The binder covers a mostly helical surface of the chromosomal replication initiator DnaA C-terminal domain-containing protein from Tannerella forsythia. Charged side chains mix with hydrophobic ones here, and a short loop joins two of the helices.

Target sequence: MKEWALVNRACRACGVSKEELLSNSRKRDVVVARQMLCYVLRKKGYAWQMCGRVVGRDHATAMHGARVFAEQLSLGETLTVHVWQAFEGANALIASAGDRTCSF

Starting antibody Fv: VH: EVQLVQSGAEVKEPGSSVKVSCKASGGTYSNYLISWVRQAPGQGLEWMGVIAITSGRTNYAQKFQGRVTITADESTTTVYMELSSLRSDDTALYYCAREDLNKISPLSIAVPLDPWGQGTLVTVSS VL: AIRMTQSPSSLSASVGDRVTITCRASQSIRNSLNWYQQKPGKAPKVLIYGASSLESGVPSRFSGSGSGTDFTLTISRLQPEDFATYYCQQNYIVPWSFGGGTKVEIK

Predicted starting complex, target first:
């Protein structure tokens, strides 16, 4: 499924597991990963209902998450910009020595 | 339909400061960002910074960091841009422009600057 | 910061001509590219957003194409009201940045 490739890519960029992303976790990195995924899915033309389905949320939560992510990009938030660039592959995220990294 | 109305033209001395206002009318305030963009005479457009109206959070272009301050008064839907330590090359038209995050759509997420204010001419003379 | 290189800086054309303006980003910006029209004494007005999406009320003779680093604005049949300066703008990563502009003049 092409959306699963986007899910895996987002997980790697944010350093979170797919299980965490689909969970009710409110950890900062997990929330950012969900929000980024909603933002990216919308960029790829997915309807808001499908964006929600992919992250295990309703369409209203997906819309809010995507808008929050976009706002944080415009404000230049450090974590948001870093995971965005890692996801897009323009500047590969340098993994710590103890963290086996994704190809993002 | 949202309109952005800016304060009038100003003539300033070198070393002084200017504060330009930008008042929004119509629409909702959630998910709006206001950017400031200037245009020196005969020149192109230069992005200066942005504010999220509801939170007051800002991001400034490095060139203007330390000289520009953008603030918002949510109760009056007015954004202010103050530029200090003015010099002759700060002579420009200063525009405010909106980024409406409610316009994220399945066809595109590049949210353009729309609408723009009418511009405020700031002239710095000796 | 992402540099936007716009060409040509000016051009002369006749009514009815096909006009092409290009914009190149110093790194990939995907489709996060907007086009603006500015007439003398007026504020810029959005024409195209997301590289290729036409803003409501903009005539269909305007079109945008490209992704990644290379983008094109095309006016298929230039009209008298199209004499203006055109700017590309990236909103992929702050700081936002504009191309240097292309002034379209009547021949």
């Amino acid at each position: 499924m092409k959306e699963w490739a986007l899910v895996n890519r987002a997980c790697r960029a944010c350093g979170v597991s797919k299980e965490e992303l689909l969970s009710n976790s409110r950890k900062r990195d997990v929330v950012v990963a969900r929000q980024m995924l909603c933002y990216v899915l919308r960029k790829k033309g997915y309807a808001w209902q499908m964006c929600g389905r992919v992250v295990g949320r309703d369409h209203a939560t997906a819309m809010h998450g995507a808008r929050v992510f976009a706002e944080q990009l415009s404000l230049g938030e450090t974590l948001t910009v870093h995971v965005w660039q890692a996801f897009e592959g323009a500047n590969a995220l340098i993994a710590s020595a103890g963290d086996r990294t994704c190809s993002f | 339909e949202v309109q952005l109305v800016q304060s009038g033209a100003e003539v300033k001395e070198p070393g002084s400061s200017v504060k330009v206002s930008c008042k929004a009318s119509g629409g909702t305030y959630s998910n709006y960002l206001i950017s400031w963009v200037r245009q020196a005479p005969g020149q192109g457009l230069e992005w200066m910074g942005v504010i999220a109206i509801t939170s007051g959070r800002t991001n400034y272009a490095q060139k203007f960091q330390g000289r520009v301050t953008i603030t918002a008064d949510e109760s009056t839907t007015t954004v202010y841009m103050e530029l200090s330590s003015l010099r002759s090359d700060d002579t420009a038209l200063y525009y405010c422009a909106r980024e409406d995050l409610n316009k994220i759509s399945p066809l595109s997420i590049a949210v353009p600057l729309d609408p723009w204010g009418q511009g405020t001419l700031v002239t710095v003379s000796s | 910061a992402i540099r936007m290189t716009q060409s040509p800086s000016s051009l002369s054309a006749s009514v009815g001509d096909r006009v092409t303006i290009t914009c190149r980003a110093s790194q990939s910006i995907r489709n996060s590219l907007n086009w603006y029209q500015q007439k003398p004494g007026k504020a810029p007005k959005v024409l195209i957003y997301g590289a290729s999406s036409l803003e409501s009320g903009v005539p269909s003779r305007f079109s945008g194409s490209g992704s990644g680093t290379d983008f094109t604005l095309t006016i298929s049949r230039l009209q008298p009201e199209d004499f203006a300066t055109y700017y590309c703008q990236q909103n992929y990563i702050v700081p936002w940045s504009f191309g240097g502009g292309t002034k379209v003049e009547i021949k």

Every structure and effect on binding described here comes from computation, not experiment. Numbering is sequential along each chain. Antibody residues are marked heavy or light, and unmarked residues are the target's. Each candidate is compared with the baseline, the best design so far.

What happens when heavy R57L and I109E join light R30Q and I93Y? Heavy Arg57 forms a salt bridge with Glu77, and light Arg30 forms one with Glu88. Heavy Ile109 rests on Lys43, and light Ile93 on Trp84 and Gln85.

Result: The candidate is expected to reduce affinity. The packing largely survives, and hydrogen bonds link light Gln30 to Glu88 and heavy Glu109 to Lys43. Both salt bridges disappear, however, which may outweigh those gains.

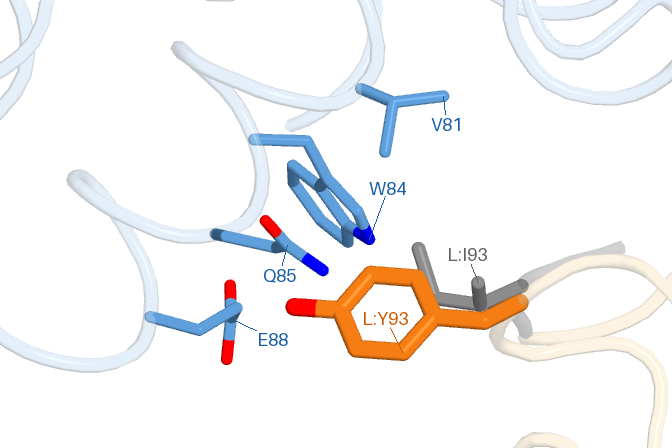
Light I93Y beside Val81, Trp84, Gln85 and Glu88, with the old side chain gray, the new one orange and target residues blue. The close-ups each come from a single predicted structure, whose polar contacts are dashed; some don't hold up in repeat predictions, and the text doesn't count them.

How do heavy L33D, E99H and I109W fare with light V94Y? Heavy Leu33 grazes Glu71 and Ser74, and heavy Ile109 meets Lys43. Ser74 also hydrogen-bonds to heavy Glu99 and packs against light Val94.

Result: Affinity is expected to fall sharply, and no reliable binding pose emerges. Changing three neighbors of Ser74 at once may disrupt a close fit.

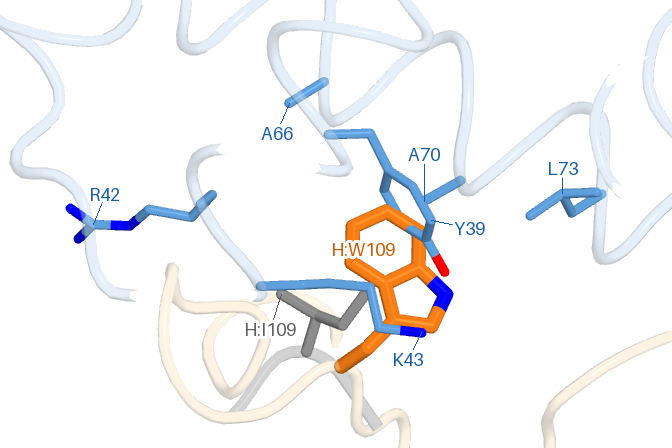
Heavy I109W overlaid on the baseline pose, near Tyr39, Arg42 and Lys43.

What about heavy L33F and I104F with light N31E and I93T? Heavy Ile104 lies against Arg42, Trp48 and Arg67, and light Ile93 against Trp84 and Gln85. Heavy Leu33 skims Glu71 and Ser74, while light Asn31 skims Lys43.

Result: This combination is expected to reduce affinity greatly. The model cannot place the antibody with confidence, so crowding by the new rings is only a possible explanation.

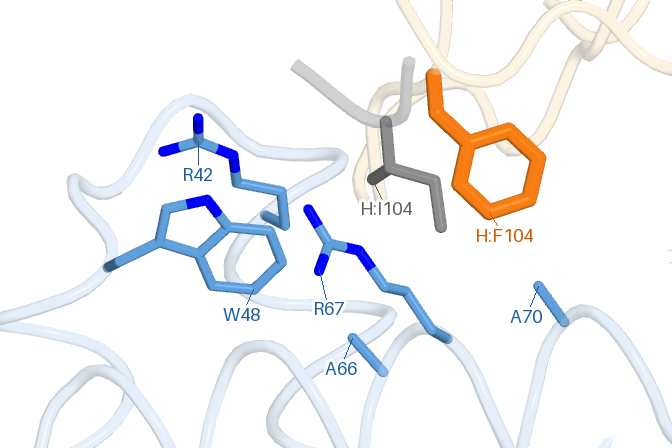
Heavy I104F overlaid on the baseline pose, near Arg42, Trp48 and Arg67.

What follows from heavy S105L and L107R plus light V94G? Heavy Ser105 brushes Arg42, heavy Leu107 has no consistent contact, and light Val94 sits against Ser74.

Result: These mutations are expected to enhance affinity, and the candidate becomes the baseline. Backbone hydrogen bonds join light Gly94 to Leu73 and heavy Arg107 to Lys43, while heavy Asn59 bonds to the Leu75 backbone. Lacking a side chain, glycine may let the two backbones approach, though its contribution is not isolated.

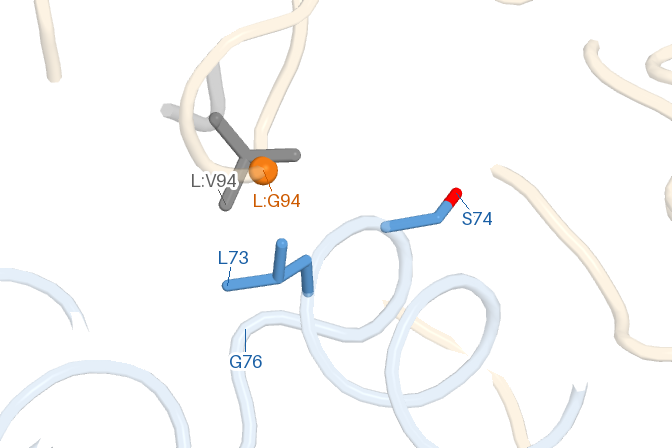
Light V94G beside Leu73, Ser74 and Gly76.

How does heavy S108A with light G94K compare? Heavy Ser108 has only slight contact with Lys43, and light Gly94 holds the backbone bond to Leu73.

Result: A large reduction in affinity is expected. Light Lys94 reaches the Ser74 backbone, but the Leu73 bond goes. So do heavy Asn59's bond to Ser74, heavy Leu33's packing on Glu71 and light Tyr92's on Trp84. The long lysine probably pushes the surfaces apart.

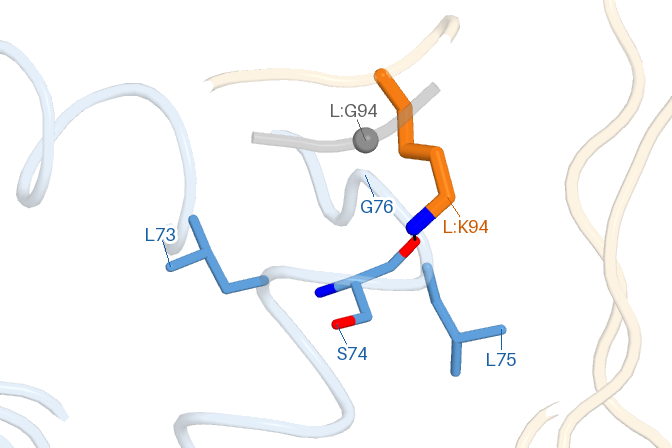
Light G94K beside Leu73, Ser74, Leu75 and Gly76.

What is the effect of heavy N102A and light I93F? Heavy Asn102 hydrogen-bonds to Arg67, and light Ile93 now covers Val81, Trp84 and Gln85.

Result: Affinity is expected to stay about the same, so the baseline stands. Heavy Ala102 bonds to Arg67 through its backbone, and light Phe93 keeps Val81 and Gln85 but loses Trp84. Small gains and losses appear to cancel.

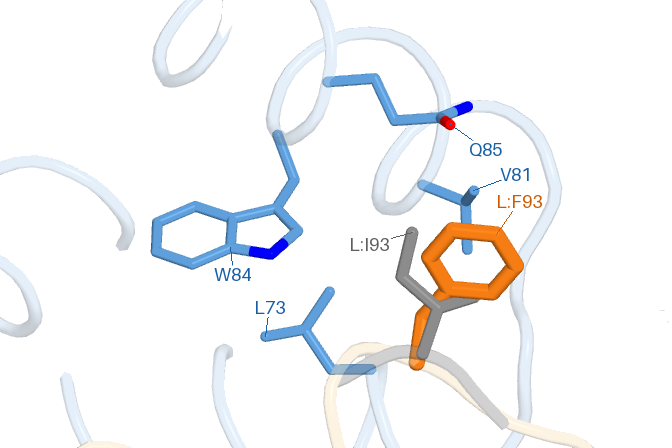
Light I93F beside Leu73, Val81, Trp84 and Gln85.

What if heavy N59G and N102H accompany light G94K? Heavy Asn59 bonds to the backbones of Ser74 and Leu75, heavy Asn102 to Arg67, and light Gly94 to Leu73.

Result: The trio is expected to reduce affinity severely, leaving no dependable pose. Removing the heavy Asn59 amide while enlarging light position 94 plausibly undoes the backbone bonds along Leu73 to Leu75.

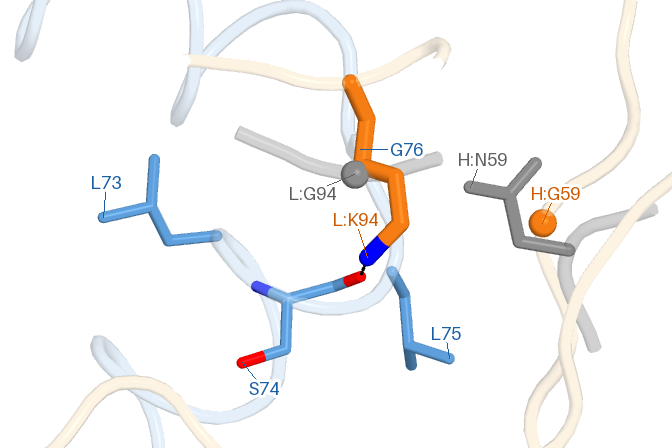
Light G94K and heavy N59G around Leu73, Ser74 and Leu75.

Where do heavy R57K and I109F lead? Heavy Arg57 lies on Leu75 and pairs with Glu77, while heavy Ile109 leans on Lys43.

Result: Little change in affinity is expected, and neither mutation is kept. Both replacements preserve the packing. The Glu77 salt bridge is lost as heavy Leu101 gains a backbone bond to Arg67, suggesting that this bridge is dispensable when other contacts compensate.

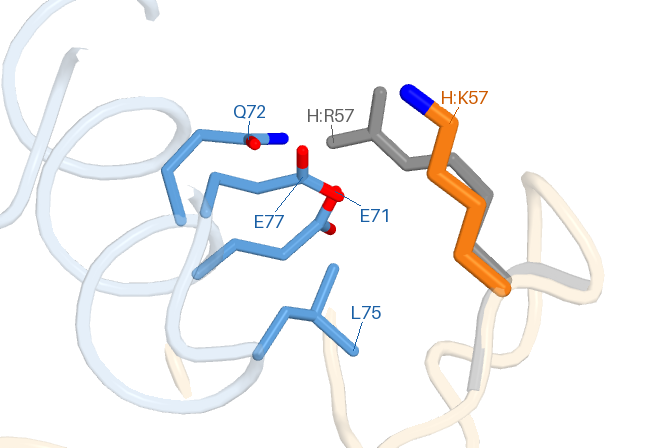
Heavy R57K near Glu71, Leu75 and Glu77.

How does the interface respond to heavy A52I and light Y92R? Heavy Ala52 sits against Glu71 and Leu75, and light Tyr92 against Trp84 and Glu88.

Result: The pair is expected to reduce affinity greatly, and the pose becomes uncertain. Isoleucine may be too bulky for alanine's space, or arginine may replace the ring on Trp84 poorly.

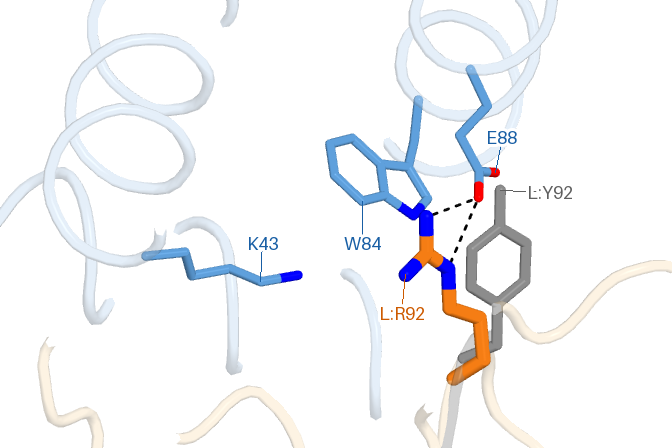
Light Y92R near Lys43, Trp84 and Glu88.

What do heavy S30R and K103F do alongside light I93F and W96Y? Neither heavy residue touches the target consistently. Light Ile93 contacts Val81, Trp84 and Gln85, and light Trp96 rests on Ser74.

Result: Enhanced affinity is expected, and all four mutations enter the baseline. Light Tyr96 keeps the packing on Ser74 and adds a hydrogen bond, while light Phe93 trades Trp84 for Leu73. The new heavy residues make no stable contact. Since I93F earlier appeared in a neutral pair, the tyrosine hydroxyl is a plausible but unproven source of the gain.

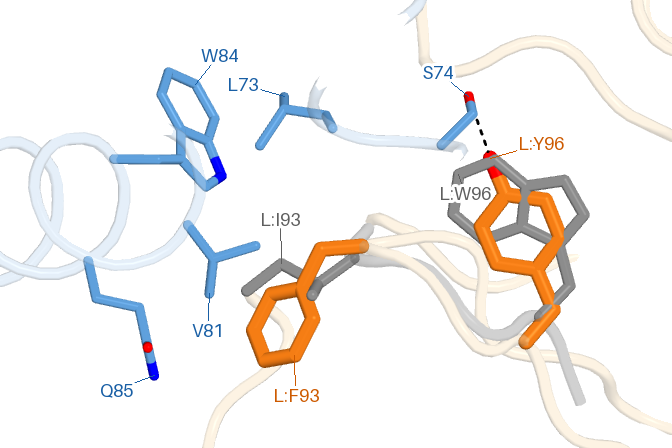
Light I93F and W96Y near Leu73, Ser74, Val81 and Gln85.

What comes of heavy T58S with light Y92F and G94D? Heavy Thr58 grazes Leu75, light Tyr92 packs against Trp84 and Glu88, and light Gly94 bonds to Leu73.

Result: Affinity is expected to drop steeply, and the antibody docks differently. Light Asp94 now pairs with Arg42, and light Phe92 meets His59, Ala60 and Met63. Aspartate may fit poorly where glycine sat, and the new salt bridge apparently cannot make up for the original arrangement.

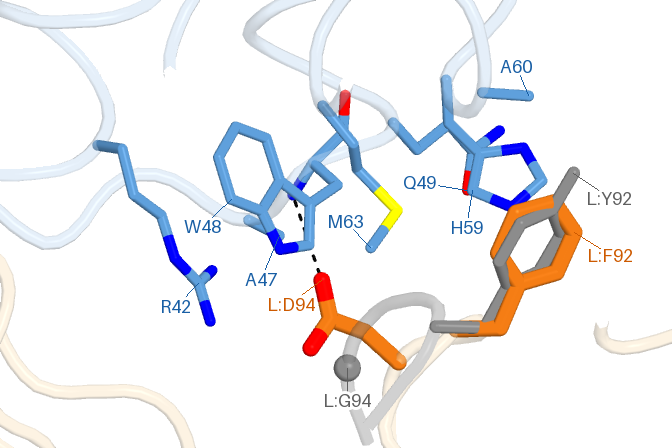
Light Y92F and G94D near Arg42, Trp48, His59 and Met63, with the baseline overlaid on the candidate's pose.

How does heavy R57Q fare with light F93E, G94A and Y96E? Heavy Arg57 engages Leu75 and Glu77. Light Phe93 covers Leu73, Val81 and Gln85, light Gly94 bonds to Leu73, and light Tyr96 to Ser74.

Result: These mutations are expected to reduce affinity drastically, with no credible pose. Replacing two packed rings with carboxylates is probably costly, since charged groups resist burial.

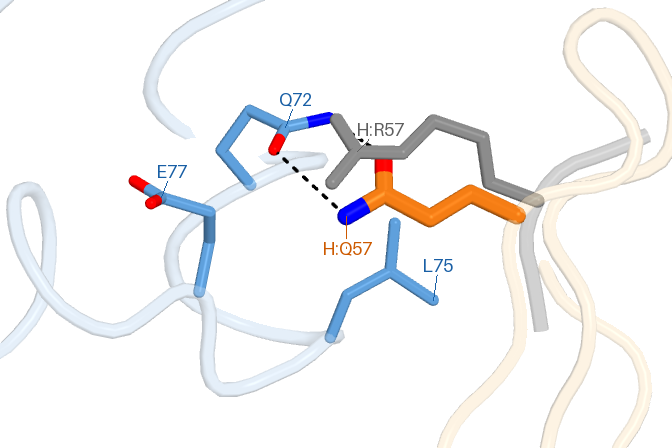
Heavy R57Q near Gln72, Leu75 and Glu77.

What changes with heavy T54S and light S32Y? Neither heavy Thr54 nor light Ser32 makes lasting contact with the target.

Result: The pair is expected to enhance affinity and is carried into the baseline. Light Tyr32 packs against Lys43, Trp84 and Glu88, and heavy Ser54 and Ser55 both hydrogen-bond to Glu71. Backbone bonds also form from light Tyr92 to Trp84 and from heavy Leu101 to Arg67, though heavy Arg107 loses one to Arg42. The ring likely fills unused space, while the hydroxyls suit the Glu71 carboxylate.

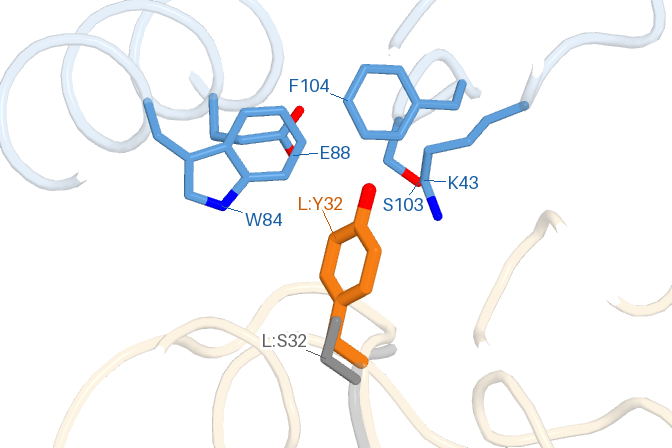
Light S32Y near Lys43, Trp84 and Glu88.

What results from heavy L33K, T58L and F103L with light F93K? In this baseline, heavy Phe103 nestles among Tyr39, Arg42, Trp48, Ala66, Arg67 and Ala70. Light Phe93 covers Val81 and Gln85. Heavy Leu33 skims Glu71 and Ser74, and heavy Thr58 skims Leu75.

Result: Affinity is expected to be greatly reduced, and no pose is well supported. Leucine may underfill the pocket, or the lysines may bring charge into tight spaces.

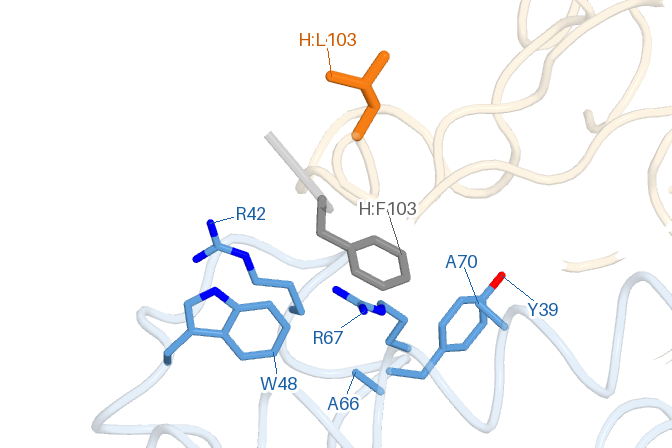
Heavy F103L among Tyr39, Arg42, Trp48, Ala66, Arg67 and Ala70.

What effect do heavy L113F and light N31S have? Neither heavy Leu113 nor light Asn31 is in regular contact with the target.

Result: They are expected to reduce affinity, although neither replacement makes a stable contact. Heavy Phe103 loses Trp48, Ala66 and its bond to Arg42, while heavy Ile104 moves against Tyr39, Arg42 and Ala66. An indirect shift of CDR-H3 may be responsible.

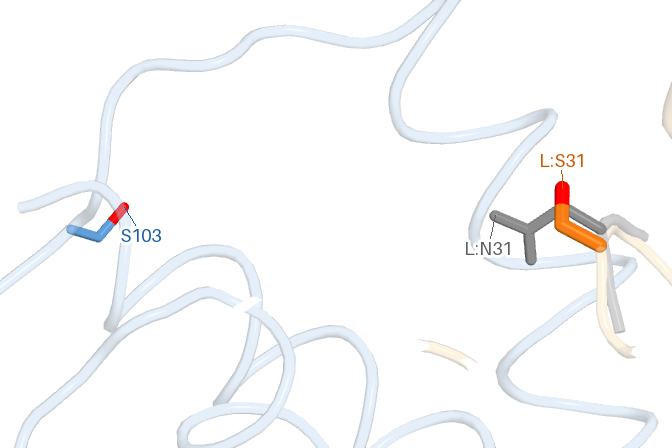
Light N31S near the target's Ser103.

The best design carries heavy S30R, T54S, K103F, S105L and L107R with light S32Y, I93F, V94G and W96Y. It is expected to enhance affinity greatly over the start, and its interface is predicted with confidence.

Final sequence: VH: EVQLVQSGAEVKEPGSSVKVSCKASGGTYRNYLISWVRQAPGQGLEWMGVIAISSGRTNYAQKFQGRVTITADESTTTVYMELSSLRSDDTALYYCAREDLNFILPRSIAVPLDPWGQGTLVTVSS VL: AIRMTQSPSSLSASVGDRVTITCRASQSIRNYLNWYQQKPGKAPKVLIYGASSLESGVPSRFSGSGSGTDFTLTISRLQPEDFATYYCQQNYFGPYSFGGGTKVEIK

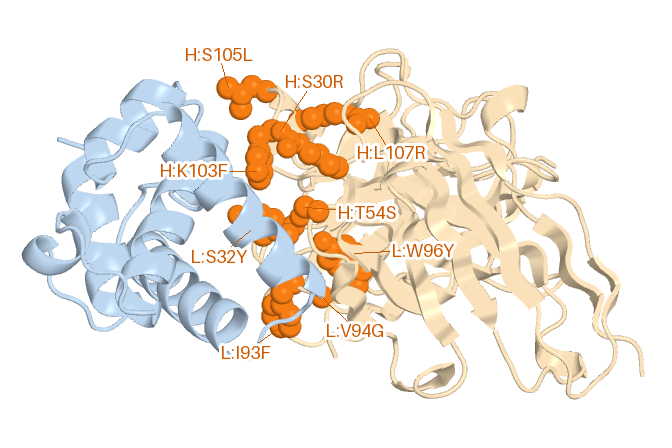
The final complex, with the target pale blue, the binder pale orange and side chains that differ from the start as orange spheres.

The predictions favor close hydrogen bonding along Leu73 to Leu75, using glycine at light 94, asparagine at heavy 59, and glutamate at heavy 99 and tyrosine at light 96 for Ser74. Glu71 suits small residues: alanine at heavy 52 and serines at heavy 54 and 55. Aromatic rings cover the flanks, with heavy Phe103 in the pocket by Trp48, light Tyr32 and Tyr92 on Trp84, and light Phe93 on Val81. Arginines at light 30 and heavy 57 complement Glu88 and Glu77, though heavy 57 appears to tolerate lysine.

The predictions disfavor bulky or charged side chains at light 94, charges in place of the packed rings, replacement of heavy Leu33, and changes that unseat heavy Phe103. Because every candidate combines mutations, each of these preferences remains an inference.